# Design review: a nanobody against RsfS

The target was the bacterial ribosomal silencing factor RsfS, a protein that keeps the two ribosomal subunits from joining. The site combined a largely hydrophobic sheet surface, a neighboring helix and a loop rich in threonine and serine that also carried a phenylalanine.

Target sequence: MKNVKNTLNSKHMLSTISNLLSEHHAINITTIDVKQTTSFTDFMLICEGTSQRHIEALVDELIKSPLITVRNKSQNKCKDDLWMVVDCLDVVVHIMHKDARHHYQLEKLWEPI

Starting nanobody: QVQLQESGGGLVQPGGSLRLSCAASGFPSPLYAMGWFRQAPGKEREFVAASESLFGRTNYADSVKGRFTISTDNAKNTVYLQMNSLNSGDTAVYYCAAGPYWKVRSLDAESYKYWGQGTQVTVSS

Here is the predicted structure of the unmutated complex.
Amino acid sequence: MKNVKNTLNSKHMLSTISNLLSEHHAINITTIDVKQTTSFTDFMLICEGTSQRHIEALVDELIKSPLITVRNKSQNKCKDDLWMVVDCLDVVVHIMHKDARHHYQLEKLWEPI
Amino acid sequence: QVQLQESGGGLVQPGGSLRLSCAASGFPSPLYAMGWFRQAPGKEREFVAASESLFGRTNYADSVKGRFTISTDNAKNTVYLQMNSLNSGDTAVYYCAAGPYWKVRSLDAESYKYWGQGTQVTVSS
């Protein structure tokens, strides 16, 4: 009960981010709840852009939205132009080309045995 | 298959320094937390330090803050533990471990899925 407002706030942020990405044609939006006392974020959101330009546009939309808090508004790359990460505090957003997403399989890497 | 290989353990005098290395191979992704746990005889395995590859967040056990420094070489998938001002309480087998990047602040061994075989550090005169 004590963290009901915090949980609601991060779910609202997740929904806001998801809607924005969908409106700008991000593909295959998947969210993973990683909320634990010891986790530094609540959700990992993974989606696809169709090209480097599309991925960059999705990042820009997240950064410029007045509804989304983004830490270190500078553009970040984890591997190359096919995979960008945006730190939205309670939501970490991974925007990947389909080839990078299939290669790295982030959502399956840490699945429980 | 994921493998973690520790190196750099040994015998050192009190007040001395030692640098541990852990090389990772077989990860399908560059995104993980890597760190160190240690286990002294008759004690439970305890967290020492960890670093995560996405944002560079680090975490240290209180007992080693200011004395130990974790660092990484992401091109080599290697994590280092620089251990300074060593004392007898640091004698243990040191294990490299890897887990999800969002768990870097966890002190719990169960947050880490992959483990090395361990390297002995002995602090004695």

All structures and outcomes were computed rather than measured, with each replacement judged from a predicted model of the interface. Numbering runs sequentially along each chain and follows no antibody scheme. Residues belong to the nanobody unless identified as the target's.

## CDR1, CDR2 and the sheet surface

The first mutant was P30L+G99I. P30 in CDR1 had rested against target W83 and Y104, while G99 in CDR3 had only grazed target W110. Predicted affinity fell sharply, and the starting sequence remained the working design. No reliable binding geometry emerged. Losing proline's rigidity or crowding the glycine position could each have been responsible.

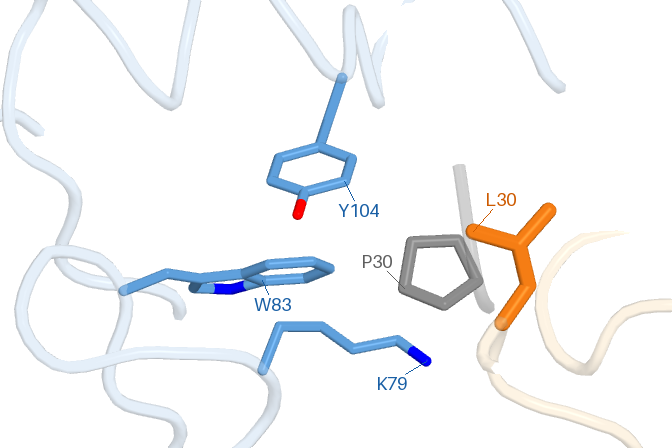
P30L is shown with target K79, W83 and Y104, the old side chain in gray, the new one in orange and target residues in blue. Throughout, dashed lines are the polar contacts of just the one model drawn; the text follows the consensus of the predictions, so the two can differ.

F55L+K103R altered CDR2 and CDR3 together. F55 had lain against target F40, V85, D87 and V92, and K103 had hydrogen-bonded to target T38. The modelled interaction got weaker. The complex was too uncertain to show new contacts, and this pair alone could not tell which replacement mattered.

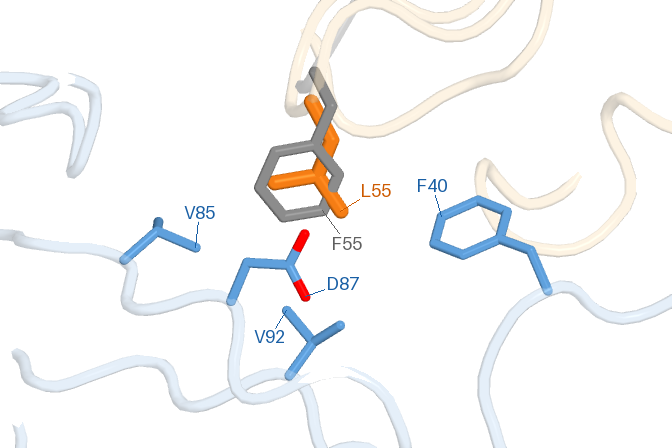
F55L is shown with target F40, V85, D87 and V92.

F55L was then made alone, removing the same aromatic contacts while keeping K103. Predicted affinity dropped far below that of the working design. The nanobody could not be placed with confidence, but leucine plausibly covered too little of the patch in this background. K103R had apparently softened the previous loss.

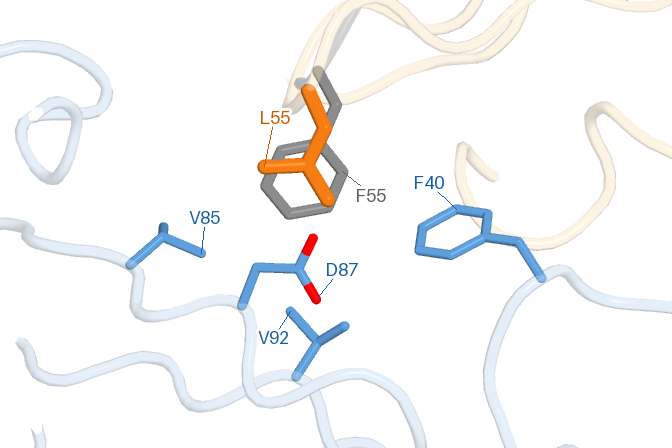
The single replacement F55L appears beside target F40, V85, D87 and V92.

P30S put a small polar residue in place of the proline that touched target W83 and Y104. The modelled interaction became much weaker, with no dependable pose. Proline probably both shaped CDR1 and offered a nonpolar ring to the two aromatic side chains, and serine would do neither well.

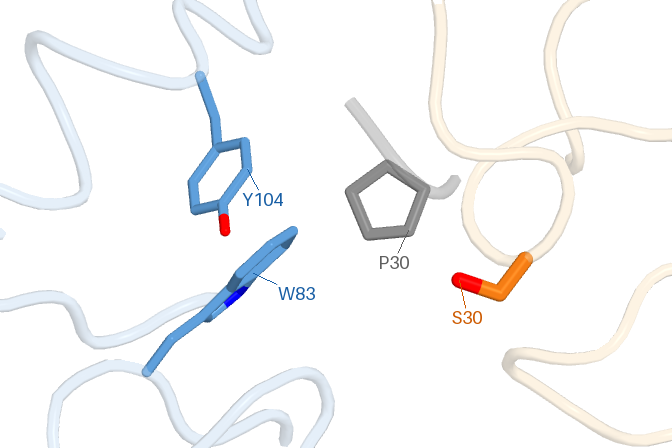
P30S is overlaid on the earlier design's pose, with target W83 and Y104.

In L54F+R105K, the original CDR2 leucine had contacted target V85, and the CDR3 arginine had leaned on target F40. A large fall in predicted affinity followed, and the new contacts could not be read. Phenylalanine may have been too bulky against the sheet, or lysine a poor substitute for arginine's flat guanidinium group.

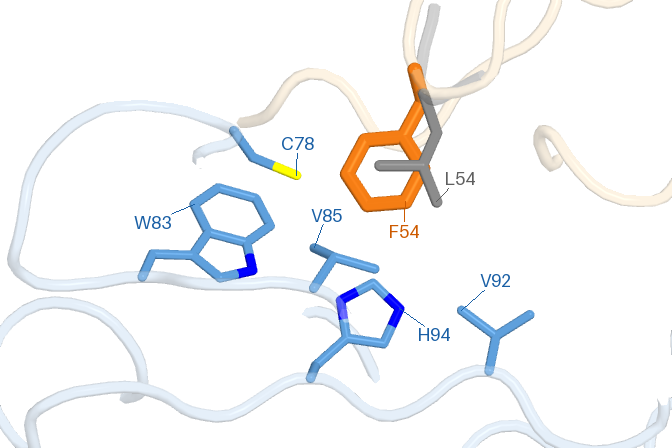
L54F is laid onto the earlier design's pose among target C78, W83, V85, V92 and H94.

## The interface rim and the CDR2 tip

L107G removed a CDR3 side chain that had no consistent contact with the target. Predicted affinity was essentially unchanged, and the replacement was not kept. Glycine made no lasting contact either, yet other positions adjusted. A33 met target F40, and R57 hydrogen-bonded to the backbone of target F40 and L89. Meanwhile F55 and Y101 left target F40, and W102 left target V34. These gains and losses may have cancelled.

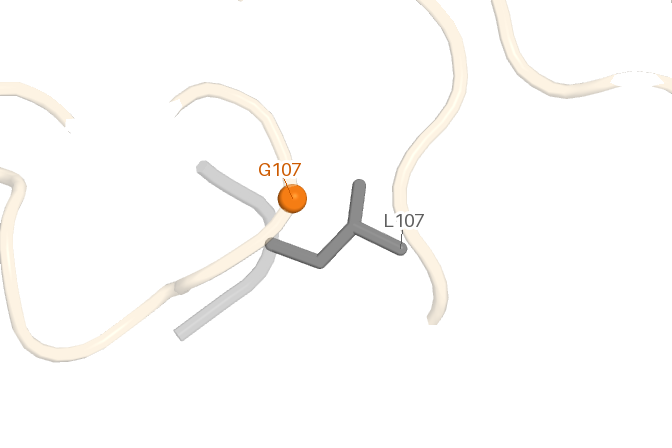
L107G is shown with no target residue near enough to draw.

S29G+F55Y replaced a CDR1 serine that only brushed target W83, Y104, L106 and L109, along with the phenylalanine seated on target F40, V85, D87 and V92. The modelled interaction weakened greatly and yielded no trustworthy arrangement. Glycine might have loosened CDR1, or tyrosine's hydroxyl might have been costly to bury.

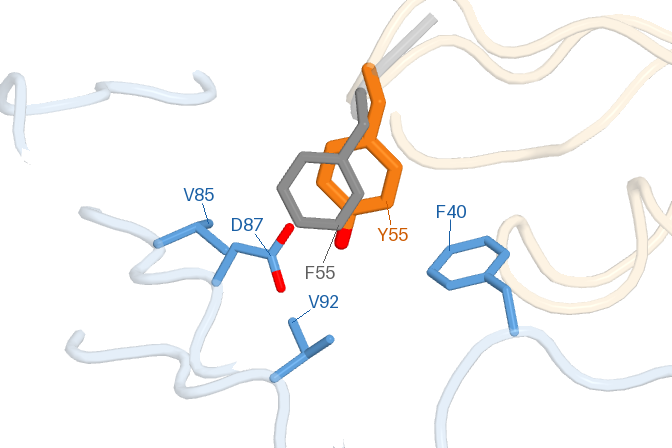
F55Y is superimposed on the earlier design's pose, with target F40, V85, D87 and V92.

P28Y exchanged the CDR1 proline touching target L109 for a large aromatic residue. Predicted affinity fell steeply. The binding mode was uncertain, so extra bulk and an altered loop shape remained only possible explanations.

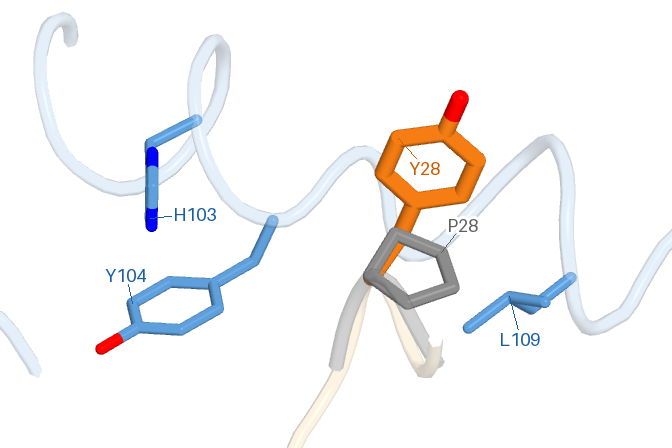
P28Y is shown near target H103, Y104 and L109.

L54T+G99P changed the leucine on target V85 and the glycine at the edge of target W110. The result was a far weaker modelled interaction, without a well-defined pose. Threonine offered less hydrophobic surface, and proline restricted the backbone at the start of CDR3. Either could have caused the loss.

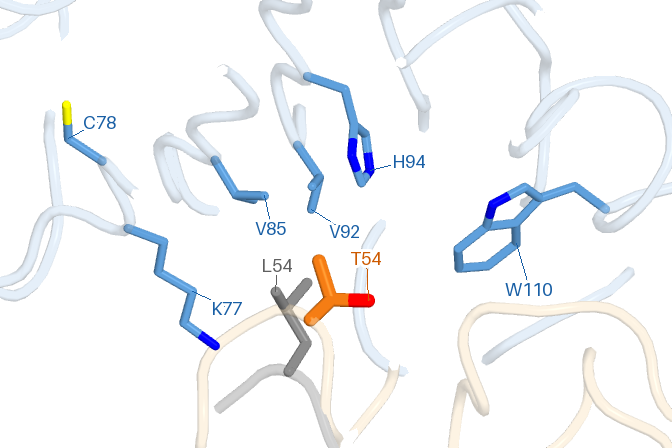
L54T appears with target K77, C78, V85, V92, H94 and W110.

F55L+L107D again removed the ring lying on target F40, V85, D87 and V92, this time adding a negative charge at a position without steady target contact. Predicted affinity rose, and this mutant became the working design. The nanobody shifted on the target: L55 lay against target D87 and V92 and formed a backbone hydrogen bond with target R71. A33 reached target F40, and R57 bonded to the backbone of target F40 and L89. In CDR1, P28, L31 and Y32 lost their respective contacts with target L109, L106 and W110.

Since F55L alone had fared badly, L107D made the difference in that background, although D107 had no regular partner on the target. It may have acted through the conformation of CDR3. Whether it would have helped with F55 retained was not tested.

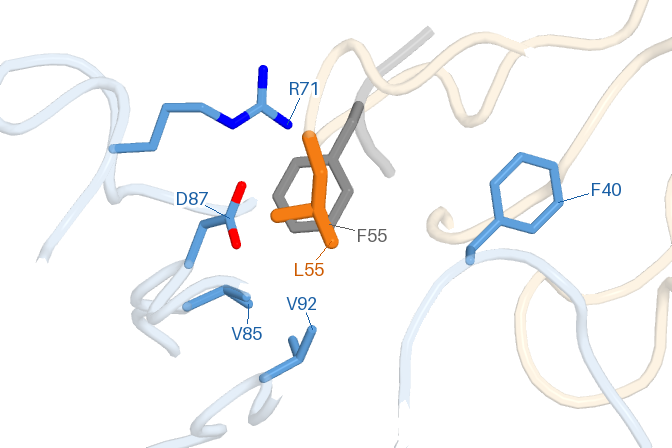
F55L is shown with target F40, R71, V85, D87 and V92.

## CDR3 along the target's polar loop

R105T+S106R was built on the shifted working design. There, R105 had hydrogen-bonded to the backbone of target K35 and run alongside target T37 and T38, while S106 had a backbone hydrogen bond with target S39. Predicted affinity fell heavily, and no convincing complex formed. Threonine probably lacked arginine's reach, and a bulky R106 may also have crowded the loop.

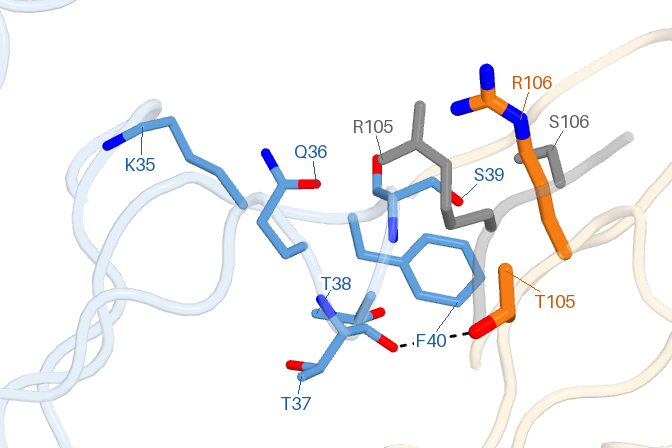
R105T+S106R is shown along target K35, Q36, T37, T38, S39 and F40.

R105I changed only the arginine that spanned target K35, T37 and T38. The modelled interaction was again much weaker. Its geometry was unresolved, but a short, branched hydrocarbon could not have supplied arginine's side-chain hydrogen bonding.

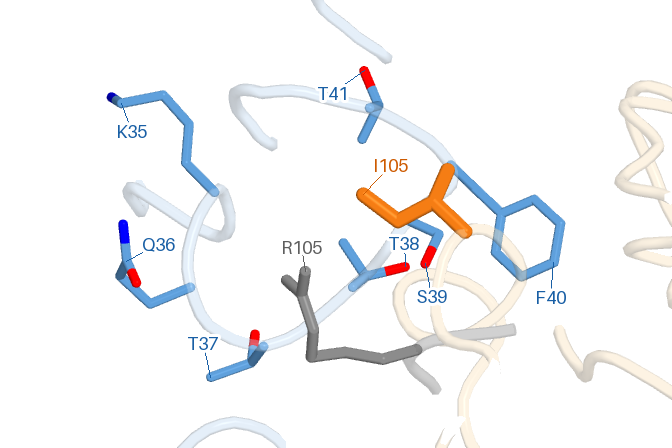
R105I is overlaid on the earlier design's pose beside the target loop from K35 to T41.

R105F placed a larger, flat side chain at the same position along target K35, T37 and T38. Predicted affinity dropped sharply, leaving the pose in doubt. Together with R105I, this suggested that nonpolar bulk was insufficient and that the loop suited a long hydrogen-bond donor.

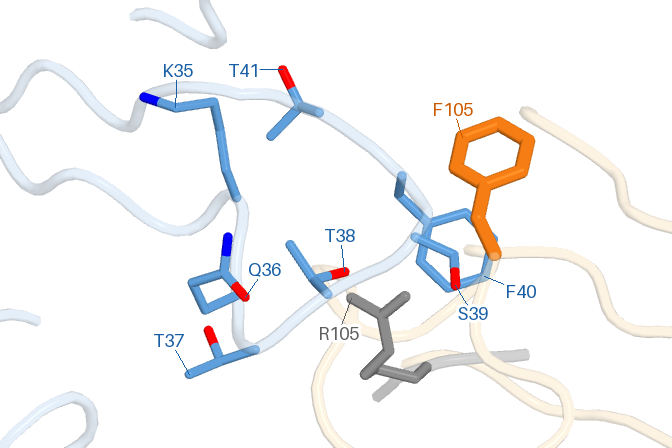
R105F is laid onto the earlier design's pose, with target residues K35 through T41.

## The charged patch and the hydrophobic core

A50L+R57E altered two CDR2 residues. A50 had scarcely reached target F40. R57 had formed a salt bridge with target D87, bonded to the backbone of target F40 and L89, and rested against both residues and the like-charged target R71. The modelled interaction got weaker.

Both new side chains contacted target F40, and E57 formed a salt bridge with target R71, but it also sat near the negative target D87. L55 lost its hydrogen bond to target R71. Several gains elsewhere, including L54 against target C78, did not compensate. Arginine's network was probably worth more than the new salt bridge, though A50L could have contributed to the loss.

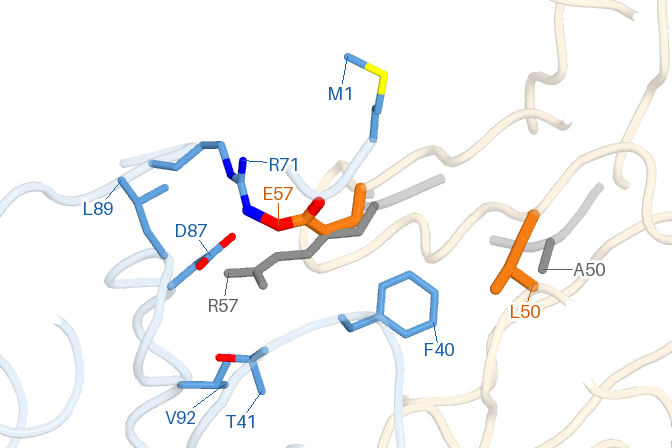
A50L+R57E is shown with target M1, F40, T41, R71, D87, L89 and V92.

For L31Y+W102F, the old leucine had touched target C78 and W83, and the tryptophan had sat among target M44, L106, L109 and W110, with a backbone hydrogen bond to target T37. Predicted affinity declined. Y31 kept target W83 and traded target C78 for V85. F102 retained the tryptophan's contacts except target L106, and R105 gained a bond to the backbone of target Q36. The smaller ring may have underfilled the hydrophobic patch, or tyrosine may have been too large at position 31.

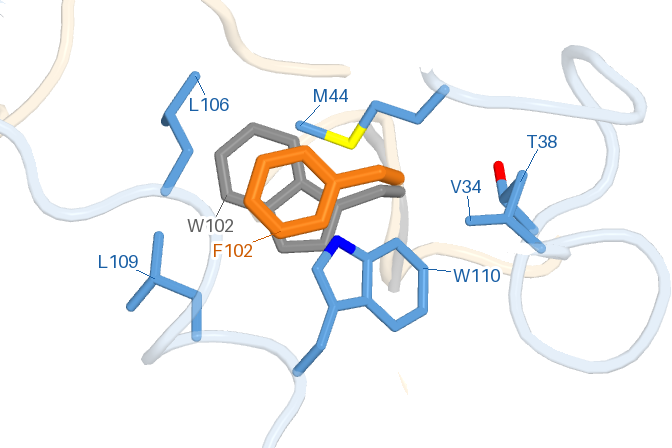
W102F appears among target V34, T38, M44, L106, L109 and W110.

Y101N+W102V replaced that same tryptophan and its aromatic neighbor. Y101 had contacted target M44, V92 and H94, with one hydrogen bond to that histidine and a backbone one to target T38. The modelled interaction became far weaker, and no credible placement was found. Removing both rings likely stripped away much of the buried hydrophobic surface.

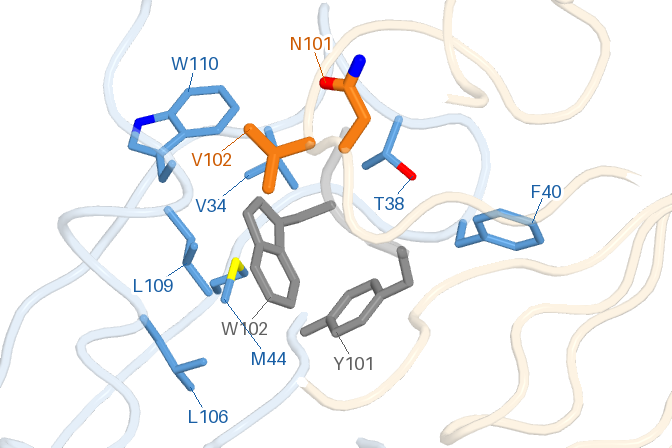
Y101N+W102V is superimposed on the earlier design's pose, with target V34, T38, F40, M44, L106, L109 and W110.

## Around target F40 and W83

E52T replaced a CDR2 glutamate that lay against target F40. Predicted affinity rose, and the replacement joined the working design. T52 kept that contact, and L54 gained one with target C78. A compact, neutral side chain probably suited the aromatic ring better than a carboxylate, which is costly to shield from water.

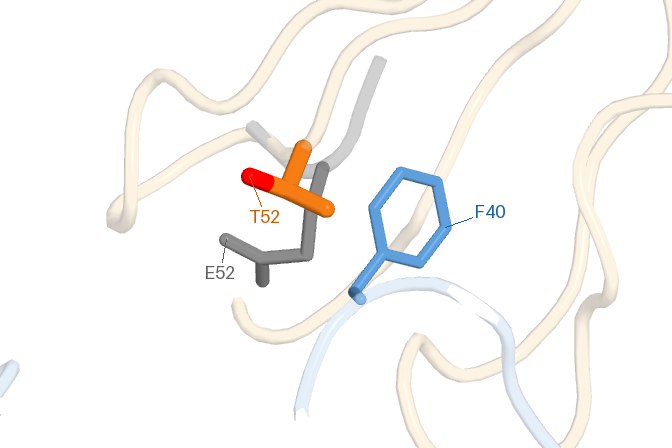
E52T is shown next to target F40.

L31G+S51A removed the CDR1 side chain touching target C78 and W83 and trimmed a CDR2 serine that had no persistent contact. The modelled interaction got stronger, and both replacements were carried forward. Neither new residue steadily touched the target, but S29 settled against target Y104 and P30 against target W83. Glycine may have let CDR1 seat more closely, although an indirect effect of S51A could not be excluded.

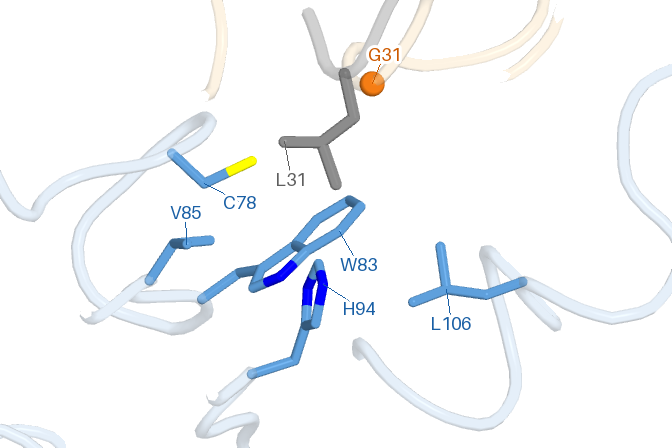
L31G is shown with target C78, W83, V85, H94 and L106.

## The interface as a whole

The best design carried L31G+S51A+E52T+F55L+L107D. Its predicted affinity was far above that of the start, and its interface was modelled with moderate confidence.

Final nanobody: QVQLQESGGGLVQPGGSLRLSCAASGFPSPGYAMGWFRQAPGKEREFVAAATSLLGRTNYADSVKGRFTISTDNAKNTVYLQMNSLNSGDTAVYYCAAGPYWKVRSDDAESYKYWGQGTQVTVSS

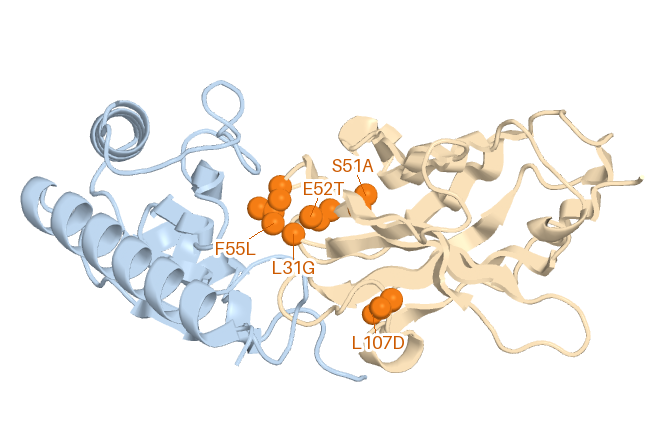
The final complex shows the target in pale blue, the nanobody in pale orange and side chains that differ from the start as orange spheres.

In CDR3, the predictions favored large aromatics, Y101 and W102, over target M44, H94, L106 and L109. They also favored backbone hydrogen bonds from Y101, W102, V104 and S106 to target T37 through S39, with arginine at 105 alongside. Nonpolar replacements of that arginine, or shrinking both aromatics, were changes to avoid.

In CDR2, the preferred pattern was neutral threonine at 52 against target F40, leucines at 54 and 55 on the sheet, and R57 paired with target D87 and nearby backbone. Leucine at 55 was favored only in the company of D107, so the two were best kept together. Designs with glutamate at 52 or 57 did less well, though the latter was tested only in a pair.

In CDR1, the predictions favored keeping P28 and P30, with P30 against target W83 and Y104, and accepted glycine at 31 together with A51. Overall they favored a binder with hydrophobic side chains on the sheet and helix, hydrogen-bonding groups along the polar loop, and its CDR1 prolines intact.